# Editing a nanobody against CutA

The target is the divalent-cation tolerance protein CutA from Gimesia, or a domain of it: MSIITTGHIFLKRPYEVANATALKQVLQEQGGELHGSSDERYWELIKHQLIITIKVQPITELLDQCQTELSLLGLAPDDVPEVITVEGLMESIDLCQSITDQLASSLAGVTGGAEHCH

The starting binder is a 122-residue nanobody: EVQLVESGGGLVQPGGSLRLSCAASGFTFSDSIMGWFRQAPGQEREFVALILPGSGRGDYEDSAKGRFTISRDNAKNTVYLQMNSLKPEDTGVYFCAAIDPRRSSWSGFDYWGQGTQVTVSS

The site lies mostly on the target's strands. The binder's CDR2 meets target His35, Tyr42, Glu44, Ile46 and Ile51, while CDR3 runs along target Lys55 and Gln57 and reaches Ile4, Thr53 and Glu87 to Leu89. Numbering is sequential along each chain, not an antibody scheme. All structures and outcomes here are computed, and none has been tested experimentally.

Each round edits the parent, the best design so far.

## Round 1: S104G/W106R

In CDR3, Ser104 grazes target Lys55 and Gln57. Binder Trp106 lies against target Ile4, Thr53, Glu87, Gly88 and Leu89, hydrogen-bonding to Thr53 and, through its backbone, Glu87.

Predicted binding is far weaker, with no reliable pose. Arginine probably cannot replace the broad indole ring, though the glycine may contribute.

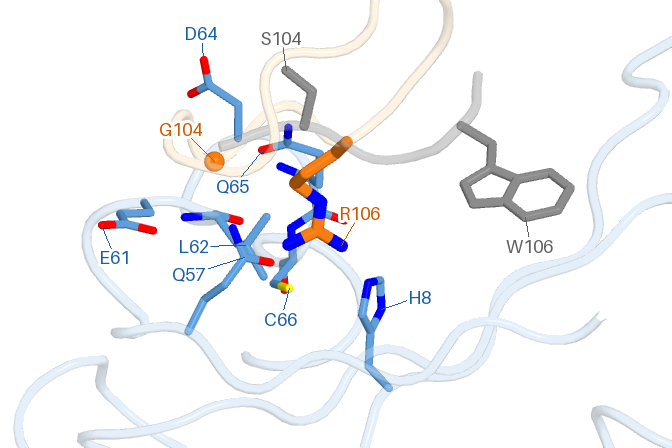
W106R and S104G overlaid on the parent's pose near target Gln57, Glu61 and Gln65, with old side chains gray, new ones orange and target residues blue. These views use one predicted model apiece and draw its polar contacts as dashes; some don't hold up in repeat predictions, and the text doesn't count them.

## Round 2: D59L/R102S

CDR2's Asp59 touches target Ile51 and Leu89, close to the like-charged Glu91. CDR3's Arg102 makes a backbone hydrogen bond to target Gln57.

The variant ranks worse. Leu59 keeps the packing without the repulsion, but Ser102 loses the bond, which may outweigh that relief.

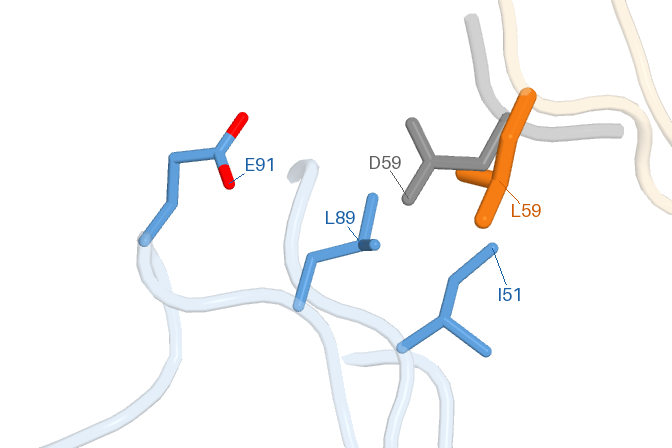
D59L beside target Ile51, Leu89 and Glu91.

## Round 3: G108N

Gly108, in CDR3, has no lasting contact with the target.

The modelled interaction gets stronger, and this variant becomes the parent. Asn108 makes no consistent contact either, so the contacts leave the gain unexplained.

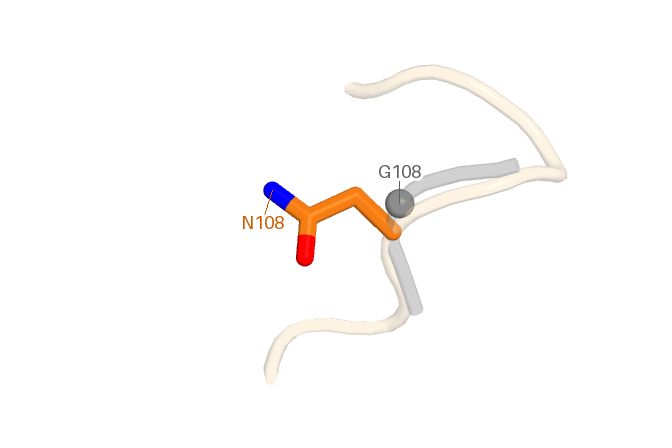
G108N, with no target residue close enough to draw.

## Round 4: R57K/R103H/W106N

CDR2's Arg57 forms a salt bridge with target Glu33 and rests on Ile46. CDR3's Arg103 pairs with target Glu61 and bonds through its backbone to Gln57. Binder Trp106 covers its patch, now including target Ile51.

This combination ranks far worse and cannot be placed with confidence. Losing the large ring is a plausible cause, but both arginines change too.

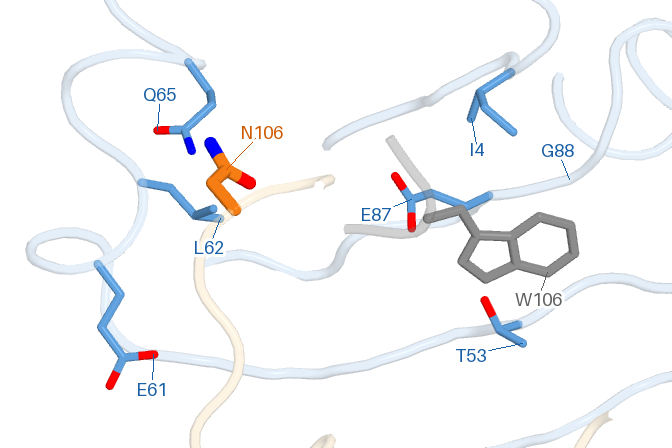
W106N overlaid on the parent's pose near target Ile4, Thr53 and Glu87.

## Round 5: S55A

CDR2's Ser55 touches target His35 and hydrogen-bonds to target Glu44 through both side chain and backbone.

Predicted binding is much weaker, and no dependable pose remains. Only a hydroxyl has been removed, which suggests that its bond to the carboxylate anchors the loop.

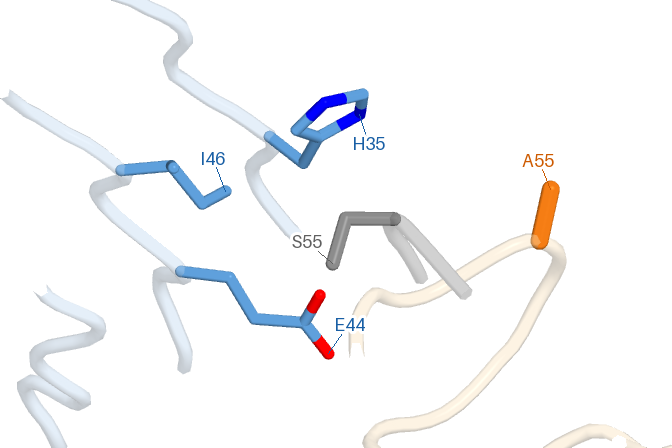
S55A overlaid on the parent's pose near target His35, Glu44 and Ile46.

## Round 6: S104E/W106K

In this parent, the Ser104 backbone bonds to target Lys55, while binder Trp106 spans the surface around target Thr53 and Gly88.

The modelled interaction gets far weaker, leaving the pose uncertain. A flexible, charged lysine probably suits this largely nonpolar patch poorly, although the glutamate's effect cannot be separated.

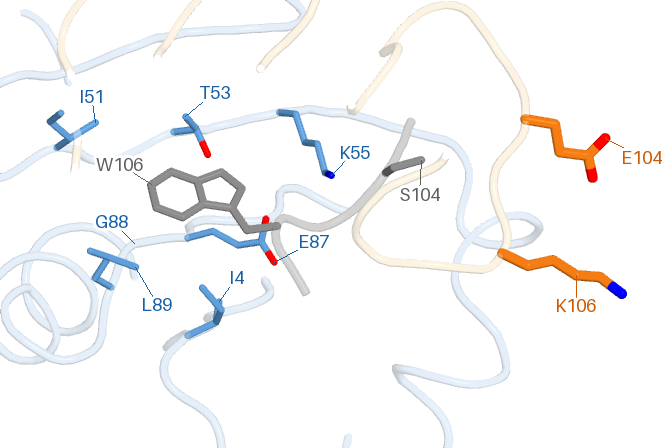
W106K and S104E overlaid on the parent's pose near target Ile4, Thr53, Lys55 and Glu87.

## Round 7: I33V/R102L

CDR1's Ile33 brushes target Tyr42. Binder Arg102 here leans on the same ring and forms a salt bridge with target Asp39.

The pair ranks far worse. Val33 keeps the faint contact, and Leu102 trades the arginine's contacts for a backbone bond to target Gln57. The lost salt bridge may matter in this parent, but neither edit is isolated.

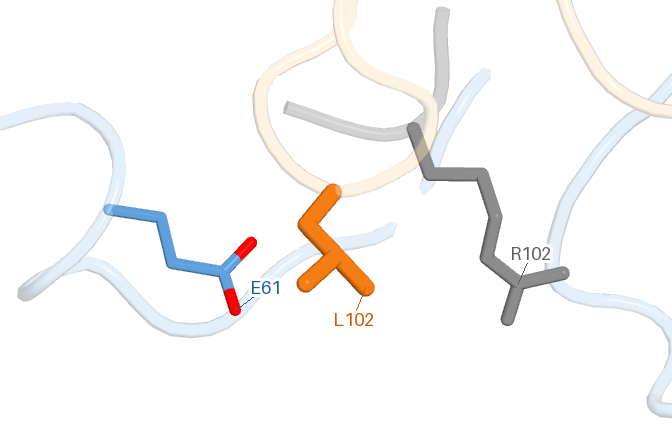
R102L near target Glu61, with the parent overlaid on the variant's pose.

## Round 8: G58I/W106H

CDR2's Gly58 just reaches target Ile51, which also borders the patch beneath binder Trp106.

Predicted binding is far weaker, without a trustworthy pose. Histidine is aromatic but may be too small and polar for the patch; isoleucine could also strain CDR2.

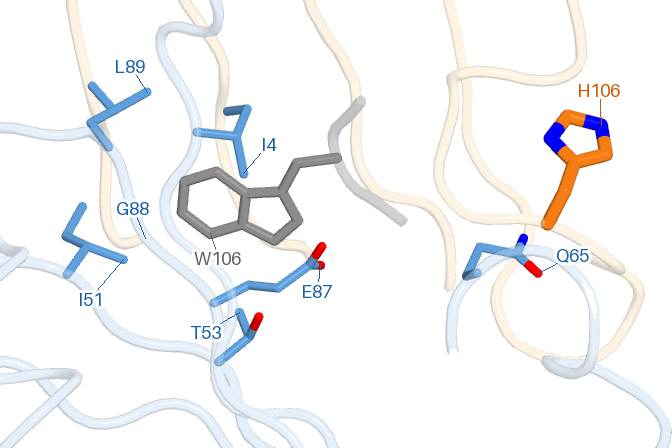
W106H overlaid on the parent's pose near target Ile4, Thr53, Glu87 and Leu89.

## Round 9: S55D/R103E

Binder Ser55 bonds to target Glu44, and binder Arg103 pairs with target Glu61.

The design ranks much worse and finds no settled placement. Each edit puts a negative charge where the old residue met a glutamate, so repulsion is a likely reason.

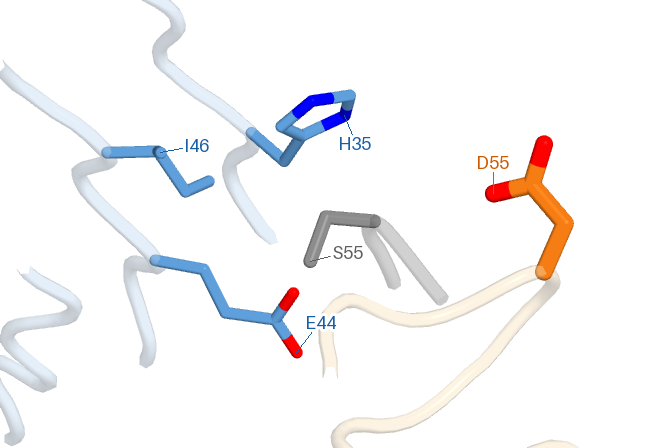
S55D overlaid on the parent's pose near target His35, Glu44 and Ile46.

## Round 10: P53V/R57Y/S105N

CDR2's Pro53 lightly contacts target Tyr42 and Glu44, and binder Arg57 pairs with target Glu33. CDR3's Ser105 hydrogen-bonds to target Glu87.

The modelled interaction gets much weaker. Val53 lies against target Tyr42 and gains a backbone bond to Glu44, while Tyr57 covers target Ile46 and Ile51. However, Asn105 touches Glu87 without bonding, and the Glu33 salt bridge disappears, as does one between binder Lys65 and target Glu91. The added packing apparently cannot repay these polar losses.

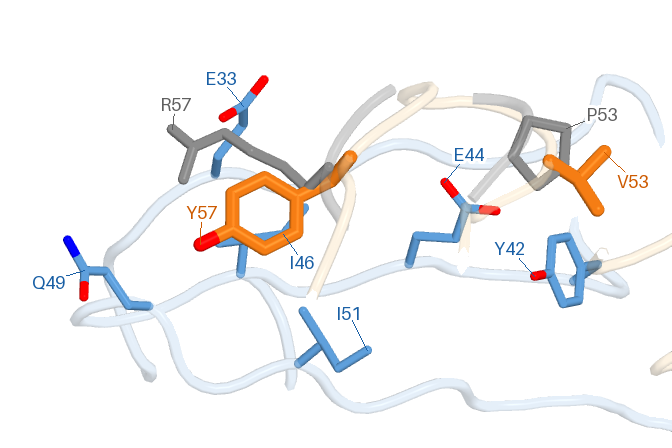
R57Y and P53V among target Glu33, Tyr42, Glu44, Ile46 and Ile51.

## Round 11: R57V/D59M/S105N

Binder Arg57 and Ser105 engage target Glu33 and Glu87, respectively, and binder Asp59 sits against target Ile51 and Leu89.

Predicted binding is far weaker. Val57 contacts target Ile46 and Ile51, and Met59 keeps the aspartate's packing, but framework Phe47 leaves target Leu89. The Glu33 salt bridge and Ser105's hydrogen bond vanish again, suggesting a shared cause with round 10.

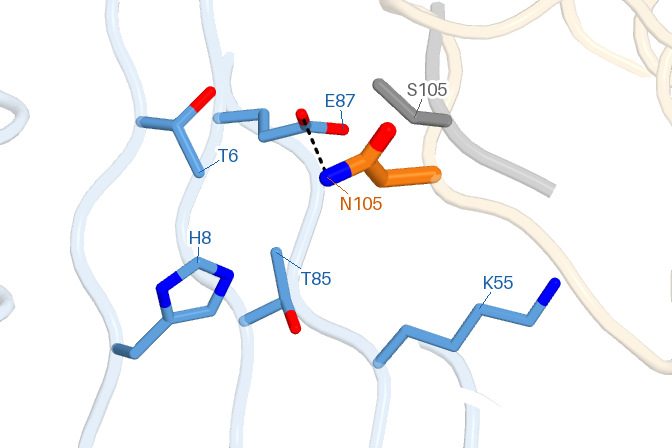
S105N near target Lys55, Thr85 and Glu87.

## Round 12: I33D/S55T/R57L

Binder Ile33 skims target Tyr42, while binder Ser55 and Arg57 hold target Glu44 and Glu33.

The variant ranks far worse, with no credible pose. Threonine keeps a hydroxyl, but its methyl group may crowd the site. Leucine cannot form a salt bridge, and aspartate adds charge near an acidic surface, so any of the edits could contribute.

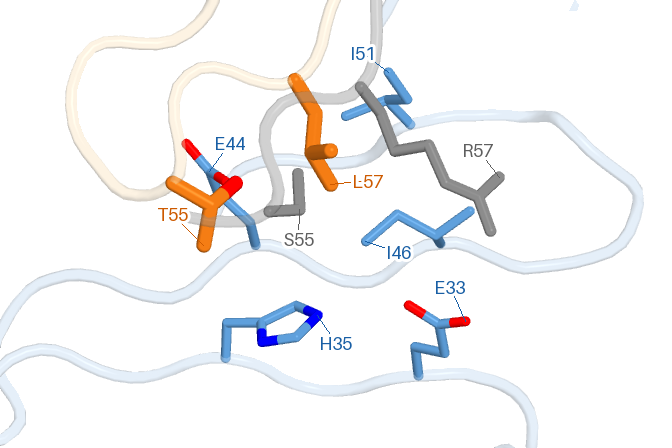
S55T and R57L near target Glu33, His35, Glu44 and Ile46.

## Round 13: G54L/P101Y

CDR2's Gly54 offers only a backbone bond to target Glu44. CDR3's Pro101 touches target Tyr42 and bonds through its backbone to Lys55.

Predicted binding is stronger, and both edits join the parent. The backbone bonds survive, Leu54 settles against target His35, Gly36, Tyr42 and Glu44, and Tyr101 reaches target Ser37 as well as Tyr42. The pair probably helps by covering more surface without sacrificing polar contacts.

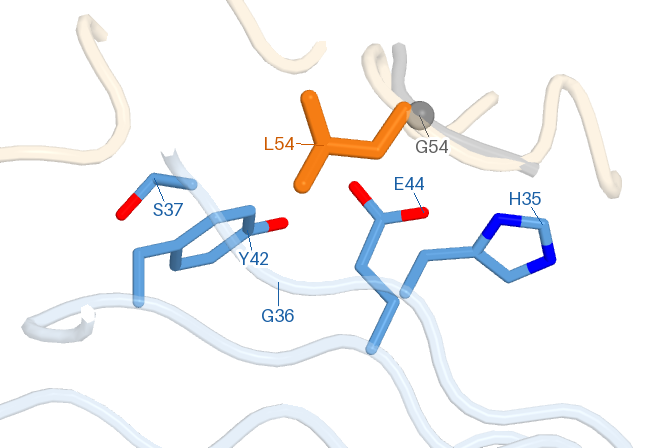
G54L among target His35, Gly36, Ser37, Tyr42 and Glu44.

## Round 14: L52W

CDR2's Leu52 nestles against target Glu44, Ile51 and Thr53.

The modelled interaction gets weaker. Trp52 touches the same residues, but binder Phe47 loses target Ile3 and Leu89. Binder Arg57 gives up target Glu33 for Ile51 and a bond to the Gln49 backbone. The bulkier ring seems to displace neighbouring parts of the interface.

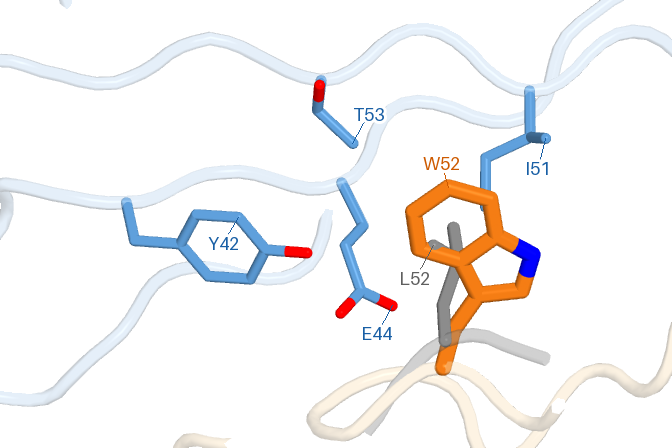
L52W beside target Tyr42, Glu44, Ile51 and Thr53.

## Round 15: L52R/R57M/Y101D

Binder Leu52 contacts target Glu44, Ile51 and Thr53, and binder Arg57 pairs with target Glu33. Binder Tyr101 meets target Ser37, Tyr42 and Lys55.

This design ranks far worse. Arg52 bonds to the target Ile51 backbone, but Met57 offers only packing and Asp101 makes no lasting contact. Binder Arg102, Ser105 and Trp106 lose hydrogen bonds to target Gln57, Glu87 and Thr53, respectively, suggesting that CDR3 loosens.

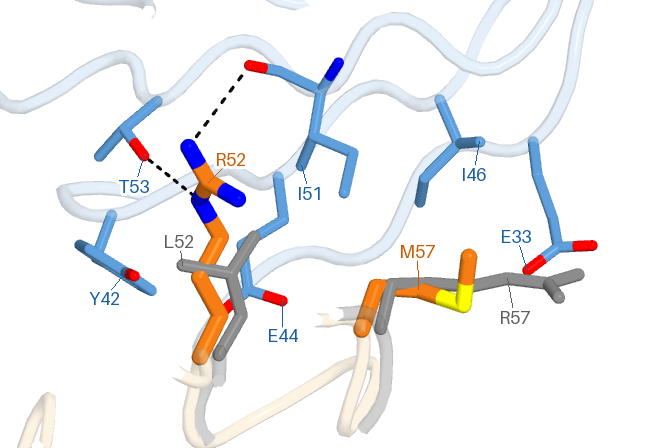
L52R and R57M near target Glu33, Glu44, Ile46 and Ile51.

## Round 16: L52I/R102L/S104G

Binder Leu52 rests on target Glu44, Ile51 and Thr53. The backbones of binder Arg102 and Ser104 bond to target Gln57 and Lys55, respectively.

The modelled interaction gets stronger, and all three edits are kept. Ile52 retains only Glu44, and binder Ser105 loses its bond to target Glu87. In exchange, Leu102 lies against target Arg41, and the Gly104 backbone bonds to both Lys55 and Gln57. Glycine's flexibility may let the loop follow the strand more closely, though no edit can be credited alone. Unlike in round 7, Arg102 has no salt bridge to lose, which may explain why leucine is tolerated here.

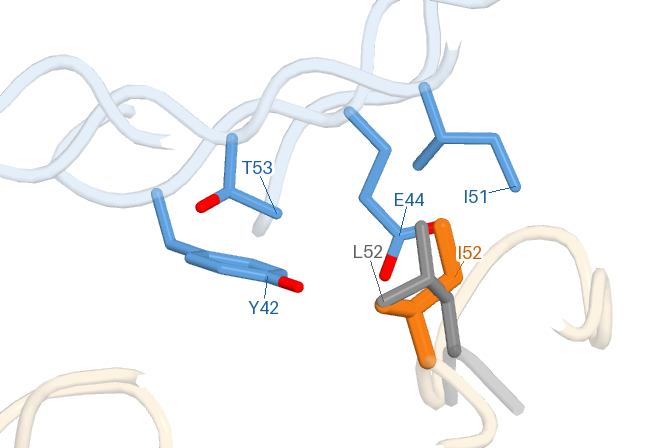
L52I beside target Tyr42, Glu44, Ile51 and Thr53.

## The final design: L52I/G54L/P101Y/R102L/S104G/G108N

The round 16 design is the best overall. It ranks far better than the start, and its interface is predicted with confidence.

Its sequence is: EVQLVESGGGLVQPGGSLRLSCAASGFTFSDSIMGWFRQAPGQEREFVALIIPLSGRGDYEDSAKGRFTISRDNAKNTVYLQMNSLKPEDTGVYFCAAIDYLRGSWSNFDYWGQGTQVTVSS

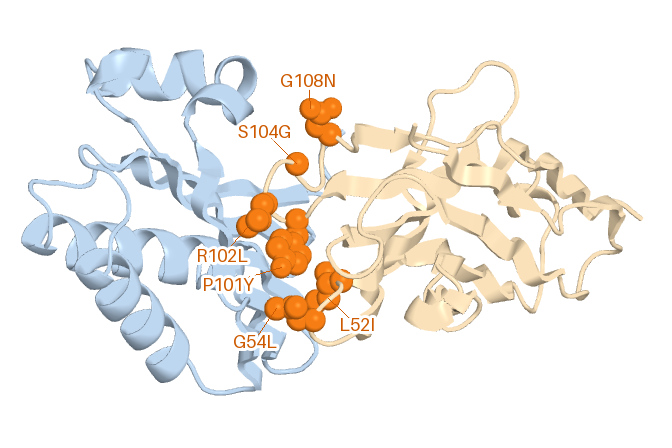
The final complex, with the target pale blue, the binder pale orange and side chains that differ from the start as orange spheres.

## What this target wants from a binder

The predictions favor two anchors: serine at binder position 55, bonding to target Glu44, and tryptophan at 106, covering target Ile4, Thr53 and Glu87 to Leu89. A single edit supports the serine. Every tryptophan replacement ranks far worse, though each comes with other edits.

Around these, the better-ranked designs keep binder Arg57 opposite target Glu33 and pair Leu54 with Tyr101 around target Tyr42. Their CDR3 backbone bonds to target Lys55 and Gln57, with Leu102, Arg103 and Gly104 in the best combination. Binder position 52 appears to suit a medium aliphatic side chain, and Asn108 helps for reasons the contacts do not reveal.

The predictions argue against extra bulk at binder position 52, acidic side chains facing target Glu44 or Glu61, and trading salt bridges for hydrophobic packing alone.